# Designing a helical minibinder against RimM

The target is the ribosome maturation factor RimM from Bacteroidales, in a sequence that may be only one domain of the protein.

Target sequence: MIRDEEVYRIGQLTRTHGVKGEVALSFTDDVWDRAEADYLVLRVDGILVPFFLEEYRFRSDTVALVKFEGYDTAGQVSALCGCEVFFPHSLTPVSPDRAEYTWRYFTGFRLIDEERGPLGAIEHVEDSTRNVLFLVDGRMIPAAADLVTDIDHKGRTITMRLPAGLLDL

Starting binder sequence, 69 residues: QQSEKEKEGKEWFQKYLIDMLKEFEAKFRRRKKRRKKSSDDSDDDDFVKSPEEKLMRRLSRILLLLESQ

In silico complex, binder last:
Amino acid sequence: MIRDEEVYRIGQLTRTHGVKGEVALSFTDDVWDRAEADYLVLRVDGILVPFFLEEYRFRSDTVALVKFEGYDTAGQVSALCGCEVFFPHSLTPVSPDRAEYTWRYFTGFRLIDEERGPLGAIEHVEDSTRNVLFLVDGRMIPAAADLVTDIDHKGRTITMRLPAGLLDL
Amino acid sequence: QQSEKEKEGKEWFQKYLIDMLKEFEAKFRRRKKRRKKSSDDSDDDDFVKSPEEKLMRRLSRILLLLESQ
Repeated sequence: MIRDEEVYRIGQLTRTHGVKGEVALSFTDDVWDRAEADYLVLRVDGILVPFFLEEYRFRSDTVALVKFEGYDTAGQVSALCGCEVFFPHSLTPVSPDRAEYTWRYFTGFRLIDEERGPLGAIEHVEDSTRNVLFLVDGRMIPAAADLVTDIDHKGRTITMRLPAGLLDL
Repeated sequence: QQSEKEKEGKEWFQKYLIDMLKEFEAKFRRRKKRRKKSSDDSDDDDFVKSPEEKLMRRLSRILLLLESQ
């Protein structure tokens, strides 16, 4: 029996996709992918129920197409449309150690390269893999600790010594 | 010597991106468990291409540039 305090909301199922049992998940957190989870928790008639994932694919940064085990047709999965989707705290990978290395903190900081000077504000941090990228003015900048030479938290700047040739790509 | 440092930097970044692409592919394949039985129901989908797909294409393009030097 899954209790409400054991889970948190990550999105909602919206509509069927195709005829083979896929359903669209509108999500605010892609934690299940980062955690390599085997199931999602849905609220069905007021009850939290685990639904095992067969496969899924991302359509955008807020929408995924999900196939649950045992739900192979649009008719079968249509009953789940509208359900809120949750994820267990106990399976969530955000540990204190991982939080120490969250590069998302620098979103909005101005990035300065020691050789080339200001590059602009960090618009997005791509941290879905162990190797992280800052997206700055159309460029992909590796966000690696070895490359950081200064951080000004109050001024919201981060200074880096980027590998030679990288900014010319 | 400048050219040598630039080559080293580009090779480092190439490996950085290759490792990312390998991880994307592994996680994507593993998370899908299996893409549906290859029976094709992707009707040029109603959805805009995901940011991840756009990122993968851009990473692949950068890798091609790095390999061609």

Every structure here is modelled, and every verdict on binding comes from a computed estimate of the interface rather than from an experiment.

## F to M at position 28, R to I at position 58

Each candidate is compared with the working design, the best so far, which at first is the starting design. This candidate, with F to M at position 28 and R to I at position 58, is expected to leave affinity about unchanged, so the working design stays. Position 28, in helix 1, touches nothing on the target before or after. R58, in helix 2, hydrogen-bonds through its side chain to the backbone of the target's G138 and lies against M140; I58 rests on E126 and L135 instead. The greasy contact may roughly repay the lost polar one, though the pose also shifts.

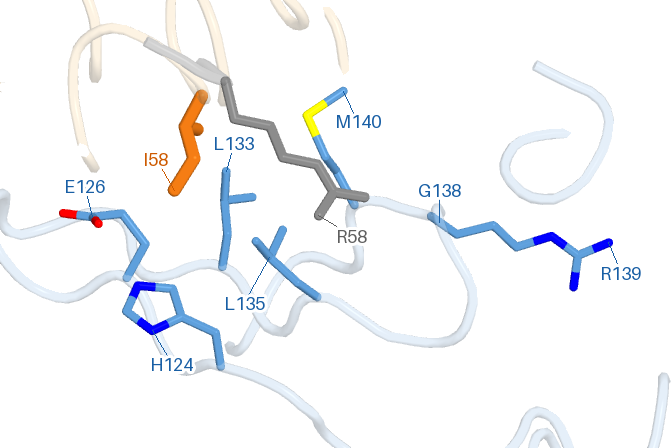
Close-up of R to I at position 58, with the old side chain gray, the new one orange and target residues including E126, L135, G138 and M140 blue. The close-ups each come from a single predicted structure, whose polar contacts are dashed; the text follows the consensus of the predictions, so the two can differ.

## R to A at position 34, K to R at position 37, D to A at position 45, F to E at position 47

Four mutations come together: R to A at position 34, K to R at position 37, D to A at position 45 and F to E at position 47. Affinity is expected to hold about level, and none is carried forward. R34, at the end of helix 1, only grazes the target's E54 and E55. In the loop, D45 has a salt bridge with the target's R59, and F47 leans on R59 and the target's L65. All of these contacts vanish and the pose moves. Perhaps this edge adds little to the working design's predicted binding.

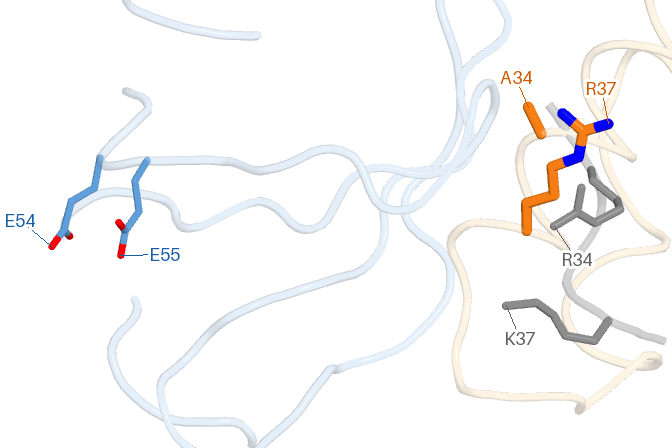
Close-up of R to A at position 34 and K to R at position 37, near the target's E54 and E55.

## E to K at position 23, F to Y at position 28

With E to K at position 23 and F to Y at position 28, both in helix 1, the candidate is expected to reduce affinity, and the working design stands. E23 does a lot of work: it touches the target's T129, hydrogen-bonds to the backbone of R130 and forms a salt bridge with R130's side chain. Position 28 has no steady contact to lose. The model can't place this variant reliably, so its new contacts are unknown. A likely reason for the drop is charge, since lysine would bring a positive group towards the positive R130.

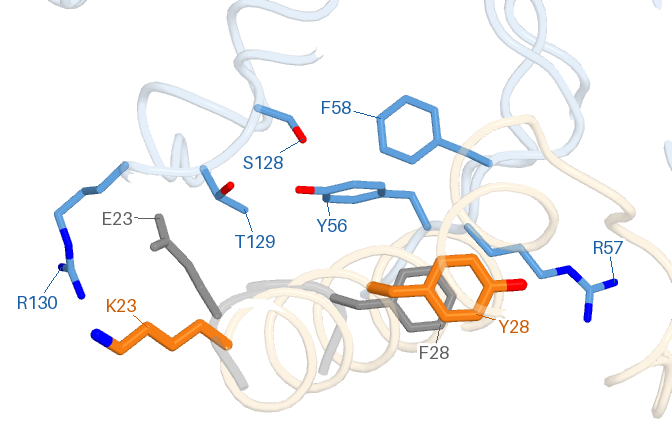
Close-up of E to K at position 23 and F to Y at position 28, with the variant laid onto the earlier design's pose, near the target's S128, T129 and R130.

## Y to F at position 16, L to A at position 55

Here Y to F at position 16, in helix 1, is paired with L to A at position 55, in helix 2. The pair is expected to reduce affinity, and neither mutation is kept. Y16 packs among the target's N131, V132, L133 and P142, and its side chain hydrogen-bonds to the backbone of V132 and A143. L55 covers E126. Phenylalanine keeps the ring but has no hydroxyl, and alanine is much smaller than leucine, so either loss could contribute. The pose is unreliable and the two effects can't be separated.

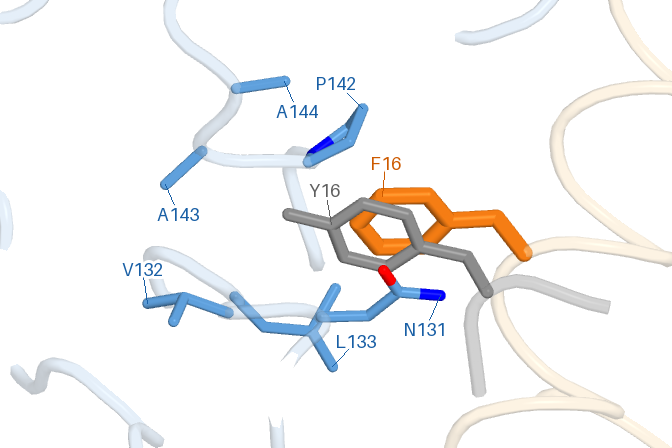
Close-up of Y to F at position 16, beside the target's N131, V132, L133, P142 and A143.

## Y to W at position 16, K to R at position 36

Position 16 changes again, from Y to W, along with K to R at position 36 in the loop. This candidate too is expected to reduce affinity, and the working design is unchanged. K36 lies against the target's E55 but close to R57, which has the same charge, and arginine keeps that positive charge. Tryptophan is bulkier than tyrosine and may not fit the space between V132, L133 and P142. That is only an inference, because the model settles on no dependable pose and the mutations were made together.

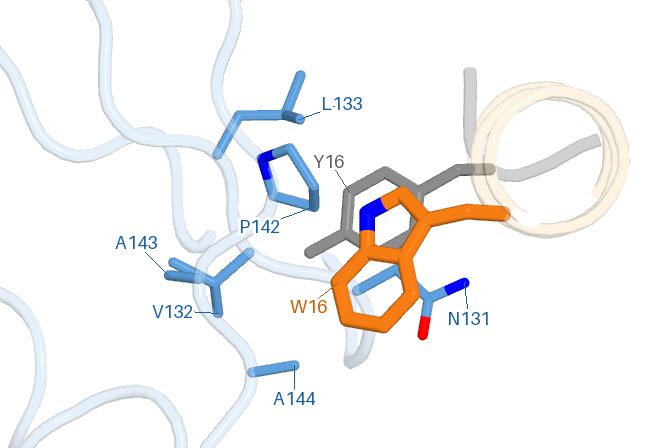
Close-up of Y to W at position 16, beside the target's N131, V132, L133, P142 and A143.

## F to L at position 47, K to E at position 49

Both mutations sit in the loop between the helices: F to L at position 47 and K to E at position 49. Affinity is expected to stay about the same, so the working design carries on as it was. F47 gives up its contact with the target's R59 and L65, and L47 finds no steady replacement. K49 touches nothing in either version. The salt bridge from the binder's E23 to R130 also disappears. The F47 contact may be a minor one here, as the glutamate tried there earlier, among other changes, was tolerated too.

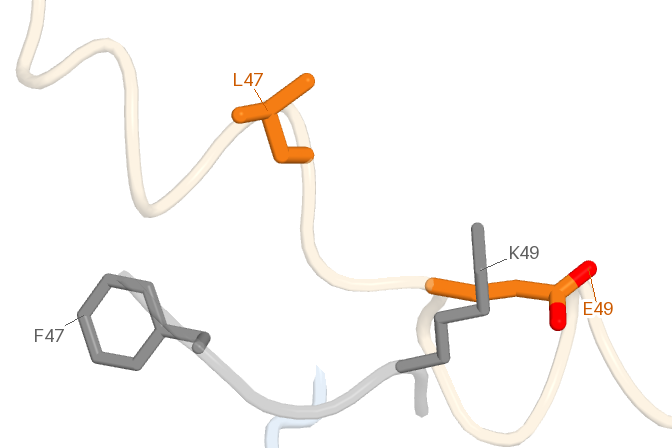
Close-up of F to L at position 47 and K to E at position 49, with the old binder laid onto the new pose and no target residue near enough to be drawn.

## R to K at position 34, R to E at position 35

Where helix 1 runs into the loop, R to K at position 34 is joined by R to E at position 35. The expected affinity barely differs, and neither mutation is adopted. R34 does no more than brush the target's E54 and E55, and K34 makes no lasting contact. Position 35 is free of the target before and after, even with its charge reversed. With so little contact at the outset, there may be little to lose, though the pose does shift.

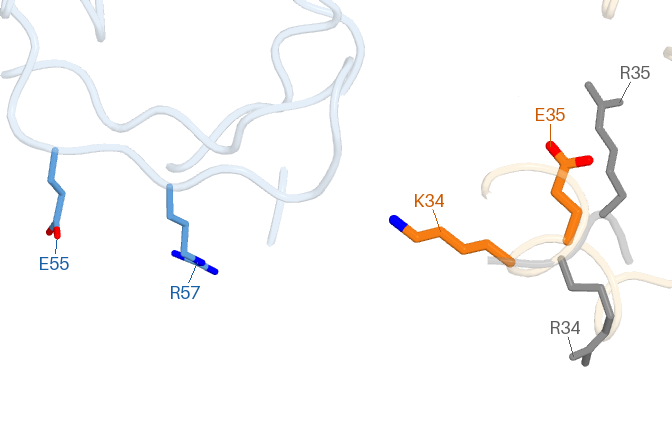
Close-up of R to K at position 34 and R to E at position 35, near the target's E55 and R57.

## F to Y at position 24, K to E at position 32

This candidate has F to Y at position 24 and K to E at position 32, both in helix 1. It is expected to leave affinity about where it was, and the working design remains. F24 packs against the target's T129. Y24 keeps that contact and adds hydrogen bonds to E126 and S128, while position 32 touches nothing either way. The contacts alone don't explain why the extra bonds bring no predicted gain. The pose moves as well, which may hide a cost elsewhere.

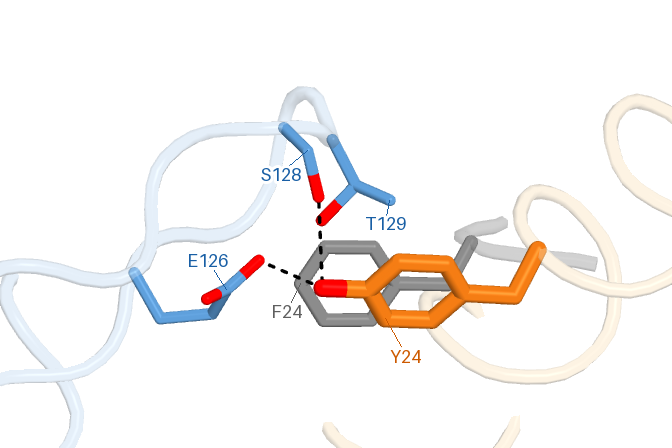
Close-up of F to Y at position 24, beside the target's E126, S128 and T129.

## Y to F at position 16, D to T at position 45

Y to F at position 16 returns, this time with D to T at position 45 in the loop. No real change in affinity is expected, and the working design is kept. F16 still packs on N131, V132, L133 and P142, and its backbone bond to N131 survives; the side-chain bonds to V132 and A143 are gone. So is D45's salt bridge with the target's R59, along with two contacts elsewhere, from K10 to G165 and from E23 to R130. The ring may matter more than the hydroxyl in this greasy pocket. The earlier drop with F16 therefore can't be pinned on that mutation.

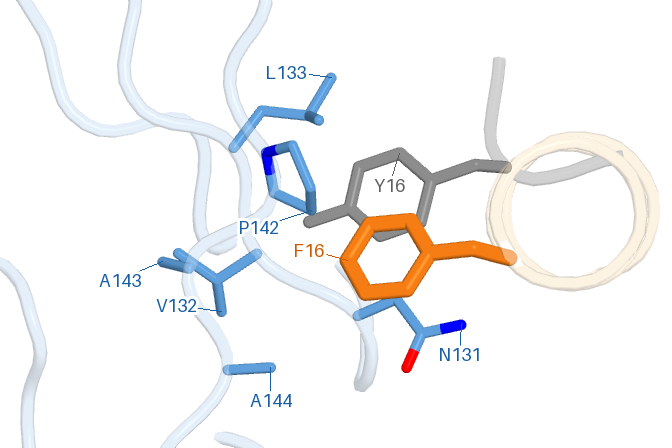
Close-up of Y to F at position 16, beside the target's N131, V132, L133, P142 and A143.

## E to L at position 23, K to E at position 32

In helix 1, E to L at position 23 is combined with K to E at position 32. The candidate is expected to reduce affinity, and the working design holds its place. Position 32 faces no target residue, and the same mutation did no visible harm beside Y24. Position 23 is the likelier source of trouble: leucine has neither the charge nor the polar atoms that E23 uses to reach R130. The variant's pose is too uncertain to confirm this.

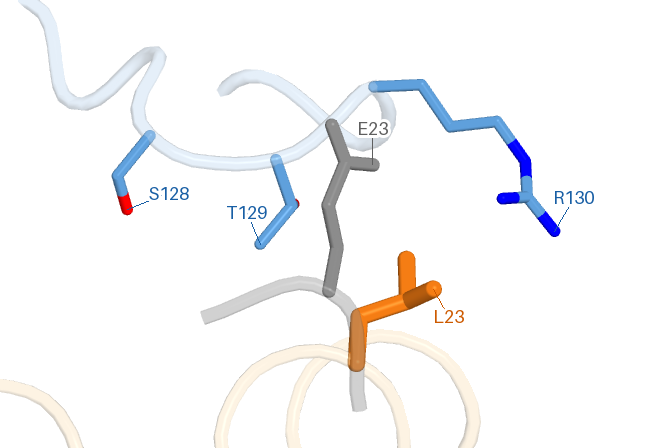
Close-up of E to L at position 23, near the target's S128, T129 and R130.

## R to I at position 31, K to S at position 37

The next pair is R to I at position 31, late in helix 1, and K to S at position 37 in the loop. Affinity is expected to remain about level, so nothing is carried forward. R31 forms a salt bridge with the target's D33 and lies along E36. Isoleucine has no charge to offer these acids and makes no steady contact, while position 37 is idle in both versions. The pose shifts, and the contacts listed don't show what makes up for the lost salt bridge.

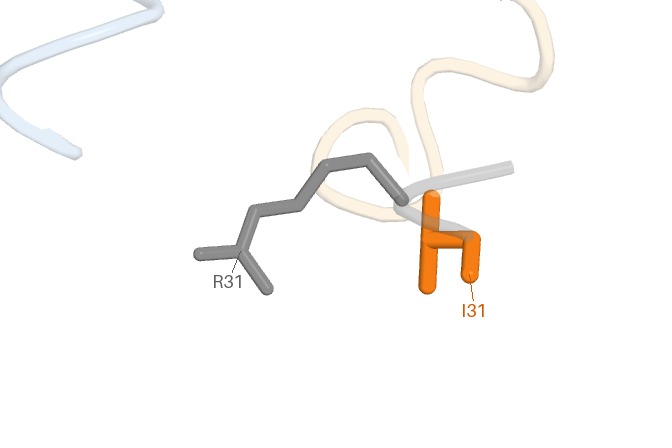
Close-up of R to I at position 31, with the old binder laid onto the new pose and no target residue near enough to be drawn.

## E to K at position 6, K to G at position 36

E to K at position 6, near the start of helix 1, comes with K to G at position 36 in the loop. The two are expected to leave affinity about unchanged, and the working design stays. E6 packs on the target's A164 with its negative charge uncomfortably close to D168. K6 turns that clash into a salt bridge and also reaches G165. Against this, G36 loses the contact with E55, and Y16 loses its bond to the backbone of A143. Gains and losses may simply offset each other.

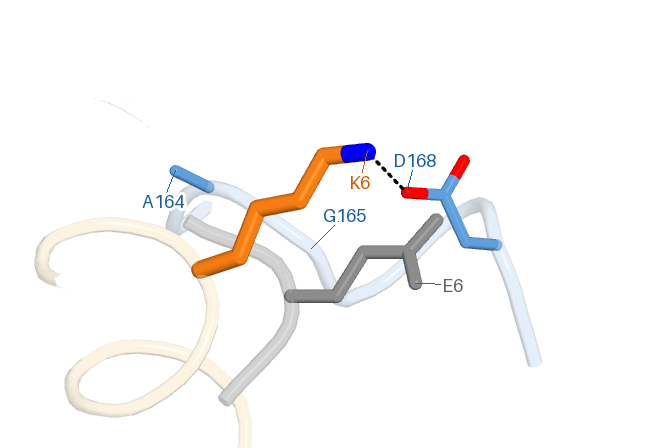
Close-up of E to K at position 6, beside the target's A164, G165 and D168.

## E to K at position 6, K to R at position 10, F to M at position 13, K to Q at position 36

Four mutations are made at once: E to K at position 6, K to R at position 10, F to M at position 13 and K to Q at position 36. Together they are expected to reduce affinity, and the working design is retained. K10 packs on the target's G165, while F13 fills a greasy patch formed by P142, L166 and L169. Methionine is greasy too but lacks the aromatic ring, which may weaken that packing. With no trustworthy pose and four changes, the blame can't be assigned.

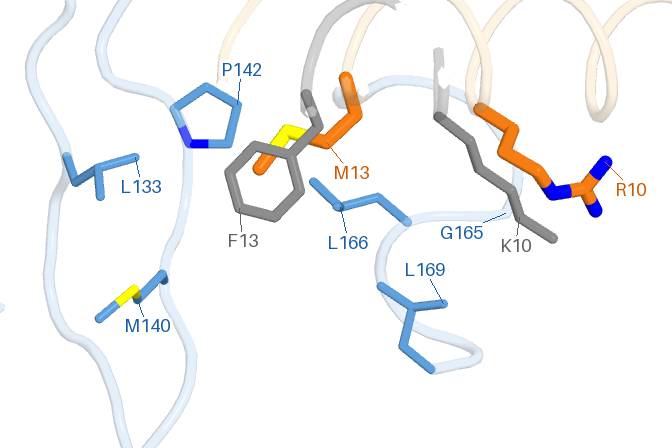
Close-up of F to M at position 13 and K to R at position 10, near the target's P142, G165, L166 and L169.

## K to Q at position 5, M to S at position 20

Two helix 1 mutations, K to Q at position 5 and M to S at position 20, are expected to reduce affinity greatly. The working design is untouched. K5 only just reaches the target's A164, whereas M20 packs on N131 and L133 in the middle of the helix's contact face. Serine is small and polar, so it probably leaves that greasy contact unfilled. The model offers no reliable pose, and the pairing leaves some doubt about K5's share.

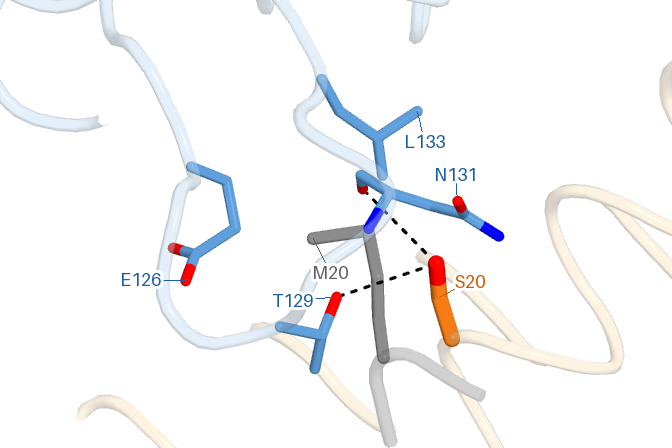
Close-up of M to S at position 20, beside the target's E126, T129, N131 and L133.

## K to L at position 10, P to H at position 51

K to L at position 10, in helix 1, and P to H at position 51, at the start of helix 2, are expected to enhance affinity. Both mutations enter the working design. L10 keeps the contact with G165 and adds the target's L169, a greasy partner that suits leucine better than a charged lysine. P51 hardly meets D61, while H51 hydrogen-bonds to E126. W12 also gains A144, and E23 loses its salt bridge with R130. The pose shifts, and the pair was never split, so the credit is shared.

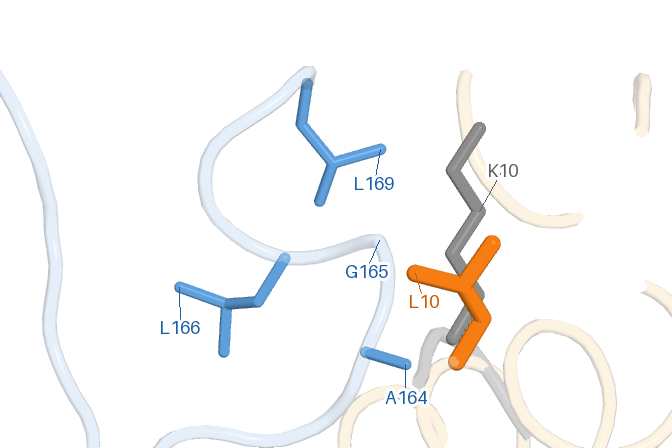
Close-up of K to L at position 10, beside the target's A164, G165, L166 and L169.

## E to V at position 6, M to A at position 20

Built on the new working design, this candidate has E to V at position 6 and M to A at position 20. It is expected to keep affinity about the same, so neither mutation is adopted. V6 packs on A164 as E6 does and adds G165. A20 retains only a light touch on T129 and N131, and W12 loses A144. Alanine is small but not polar, which may be why it is tolerated better than serine was, although the partner mutations differ.

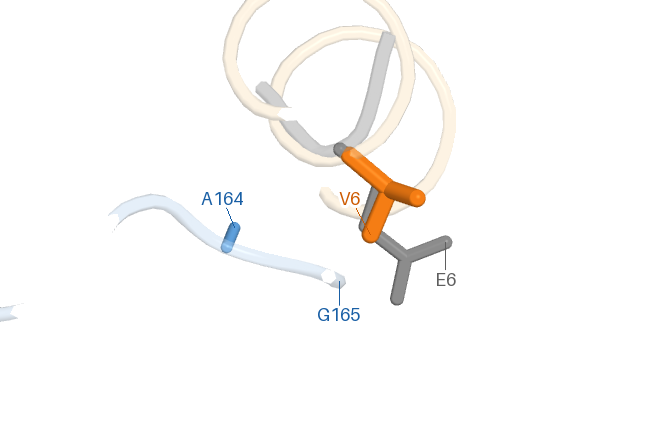
Close-up of E to V at position 6, with the old binder laid onto the new pose, beside the target's A164 and G165.

## M to I at position 20, R to Q at position 58, L to I at position 59, L to A at position 64

This candidate changes M to I at position 20 in helix 1, and R to Q at position 58, L to I at position 59 and L to A at position 64 in helix 2. It is expected to enhance affinity, and all four mutations join the working design. I20 holds N131 and L133 and adds T129. Q58 stays on M140 but loses the bond to G138's backbone; I59 still packs on M140, and position 64 touches nothing. Elsewhere, K27 gains a salt bridge with D33, while R30 and R35 reach E36 and E55. The fuller contact at position 20 may help, but no single mutation can be credited.

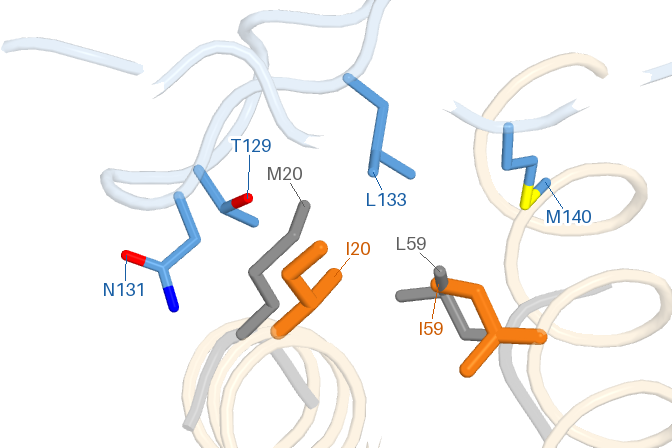
Close-up of M to I at position 20 and L to I at position 59, with the old binder laid onto the new pose, near the target's T129, N131, L133 and M140.

## F to Y at position 13, L to A at position 55

F to Y at position 13 in helix 1 is paired with L to A at position 55 in helix 2. The pair is expected to enhance affinity, and both mutations are carried forward. Y13 keeps F13's packing on P142, L166 and L169, and its side chain gains a hydrogen bond to the backbone of M140. A55 gives up M140 but still meets E126. H51 again bonds to E126, and Q58 now bonds to G138's backbone. The added hydroxyl plausibly helps, yet the other gains could matter just as much.

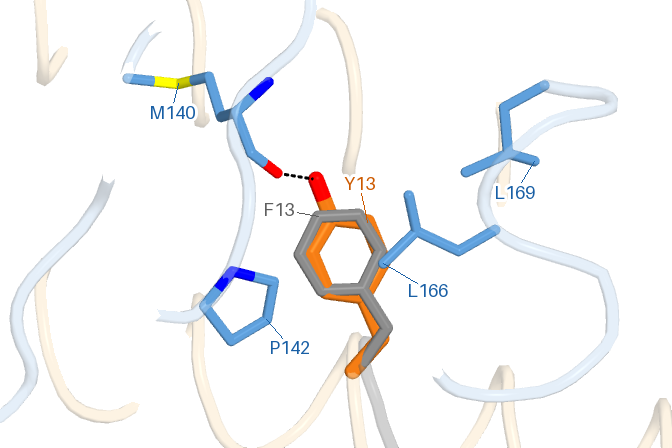
Close-up of F to Y at position 13, beside the target's M140, P142, L166 and L169.

## The final design

This last working design is the best of the series, and its affinity is expected to be far higher than the starting design's. It carries eight mutations: K10L, F13Y, M20I, P51H, L55A, R58Q, L59I and L64A.

Final binder sequence: QQSEKEKEGLEWYQKYLIDILKEFEAKFRRRKKRRKKSSDDSDDDDFVKSHEEKAMRQISRILALLESQ

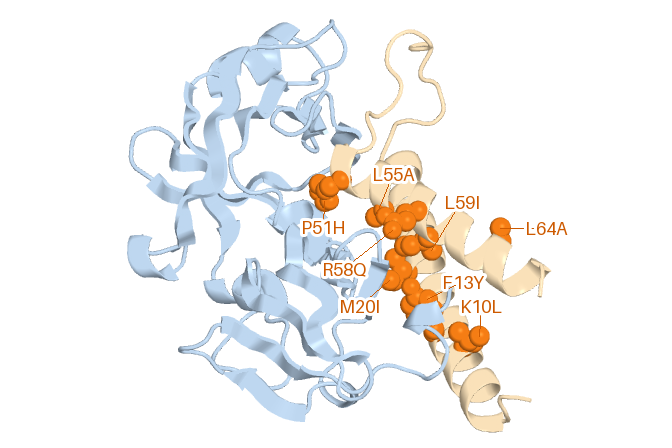
The whole final complex, with the target pale blue, the binder pale orange and the side chains that differ from the start shown as orange spheres.

## What this target wants from a binder

The predictions favor a helix 1 with a greasy, partly aromatic face. At position 10 they favor leucine, which meets G165 and L169; arginine appeared only in a group that lost ground. At position 13 they favor an aromatic residue against P142, L166 and L169, with tyrosine adding a bond to M140's backbone. Position 16 wants a ring of about tyrosine's size. Phenylalanine held level in one pair and fell in another, and tryptophan's only pair did worse.

Position 20 calls for a greasy side chain over N131 and L133. Isoleucine belongs to an improved group, alanine was tolerated, and serine came with the largest predicted loss, so a small polar residue is best avoided. Position 23 should stay glutamate, which bonds to R130's backbone; both lysine and leucine came with losses. The salt bridge to R130 looks less essential, as it is absent from the final design.

In helix 2, the favored set is histidine at 51 facing E126, glutamine at 58 near G138 and M140, and isoleucine at 59 on L133 and M140. Each arrived with other mutations, so their separate worth is unknown. Alanine at 55 did well in one pair and poorly in another, so it depends on its surroundings or its partner.

The rim is more forgiving. Position 6 accepted lysine or valine without a clear change, and substitutions at 31, 34, 45 and 47 were tolerated in the starting design. The final model does place basic residues at 27, 30, 31, 34 and 49 in salt bridges with the target's acids D30, D33, E36 and D38. Positive charge therefore suits that edge, even if no single contact there has been shown to be decisive.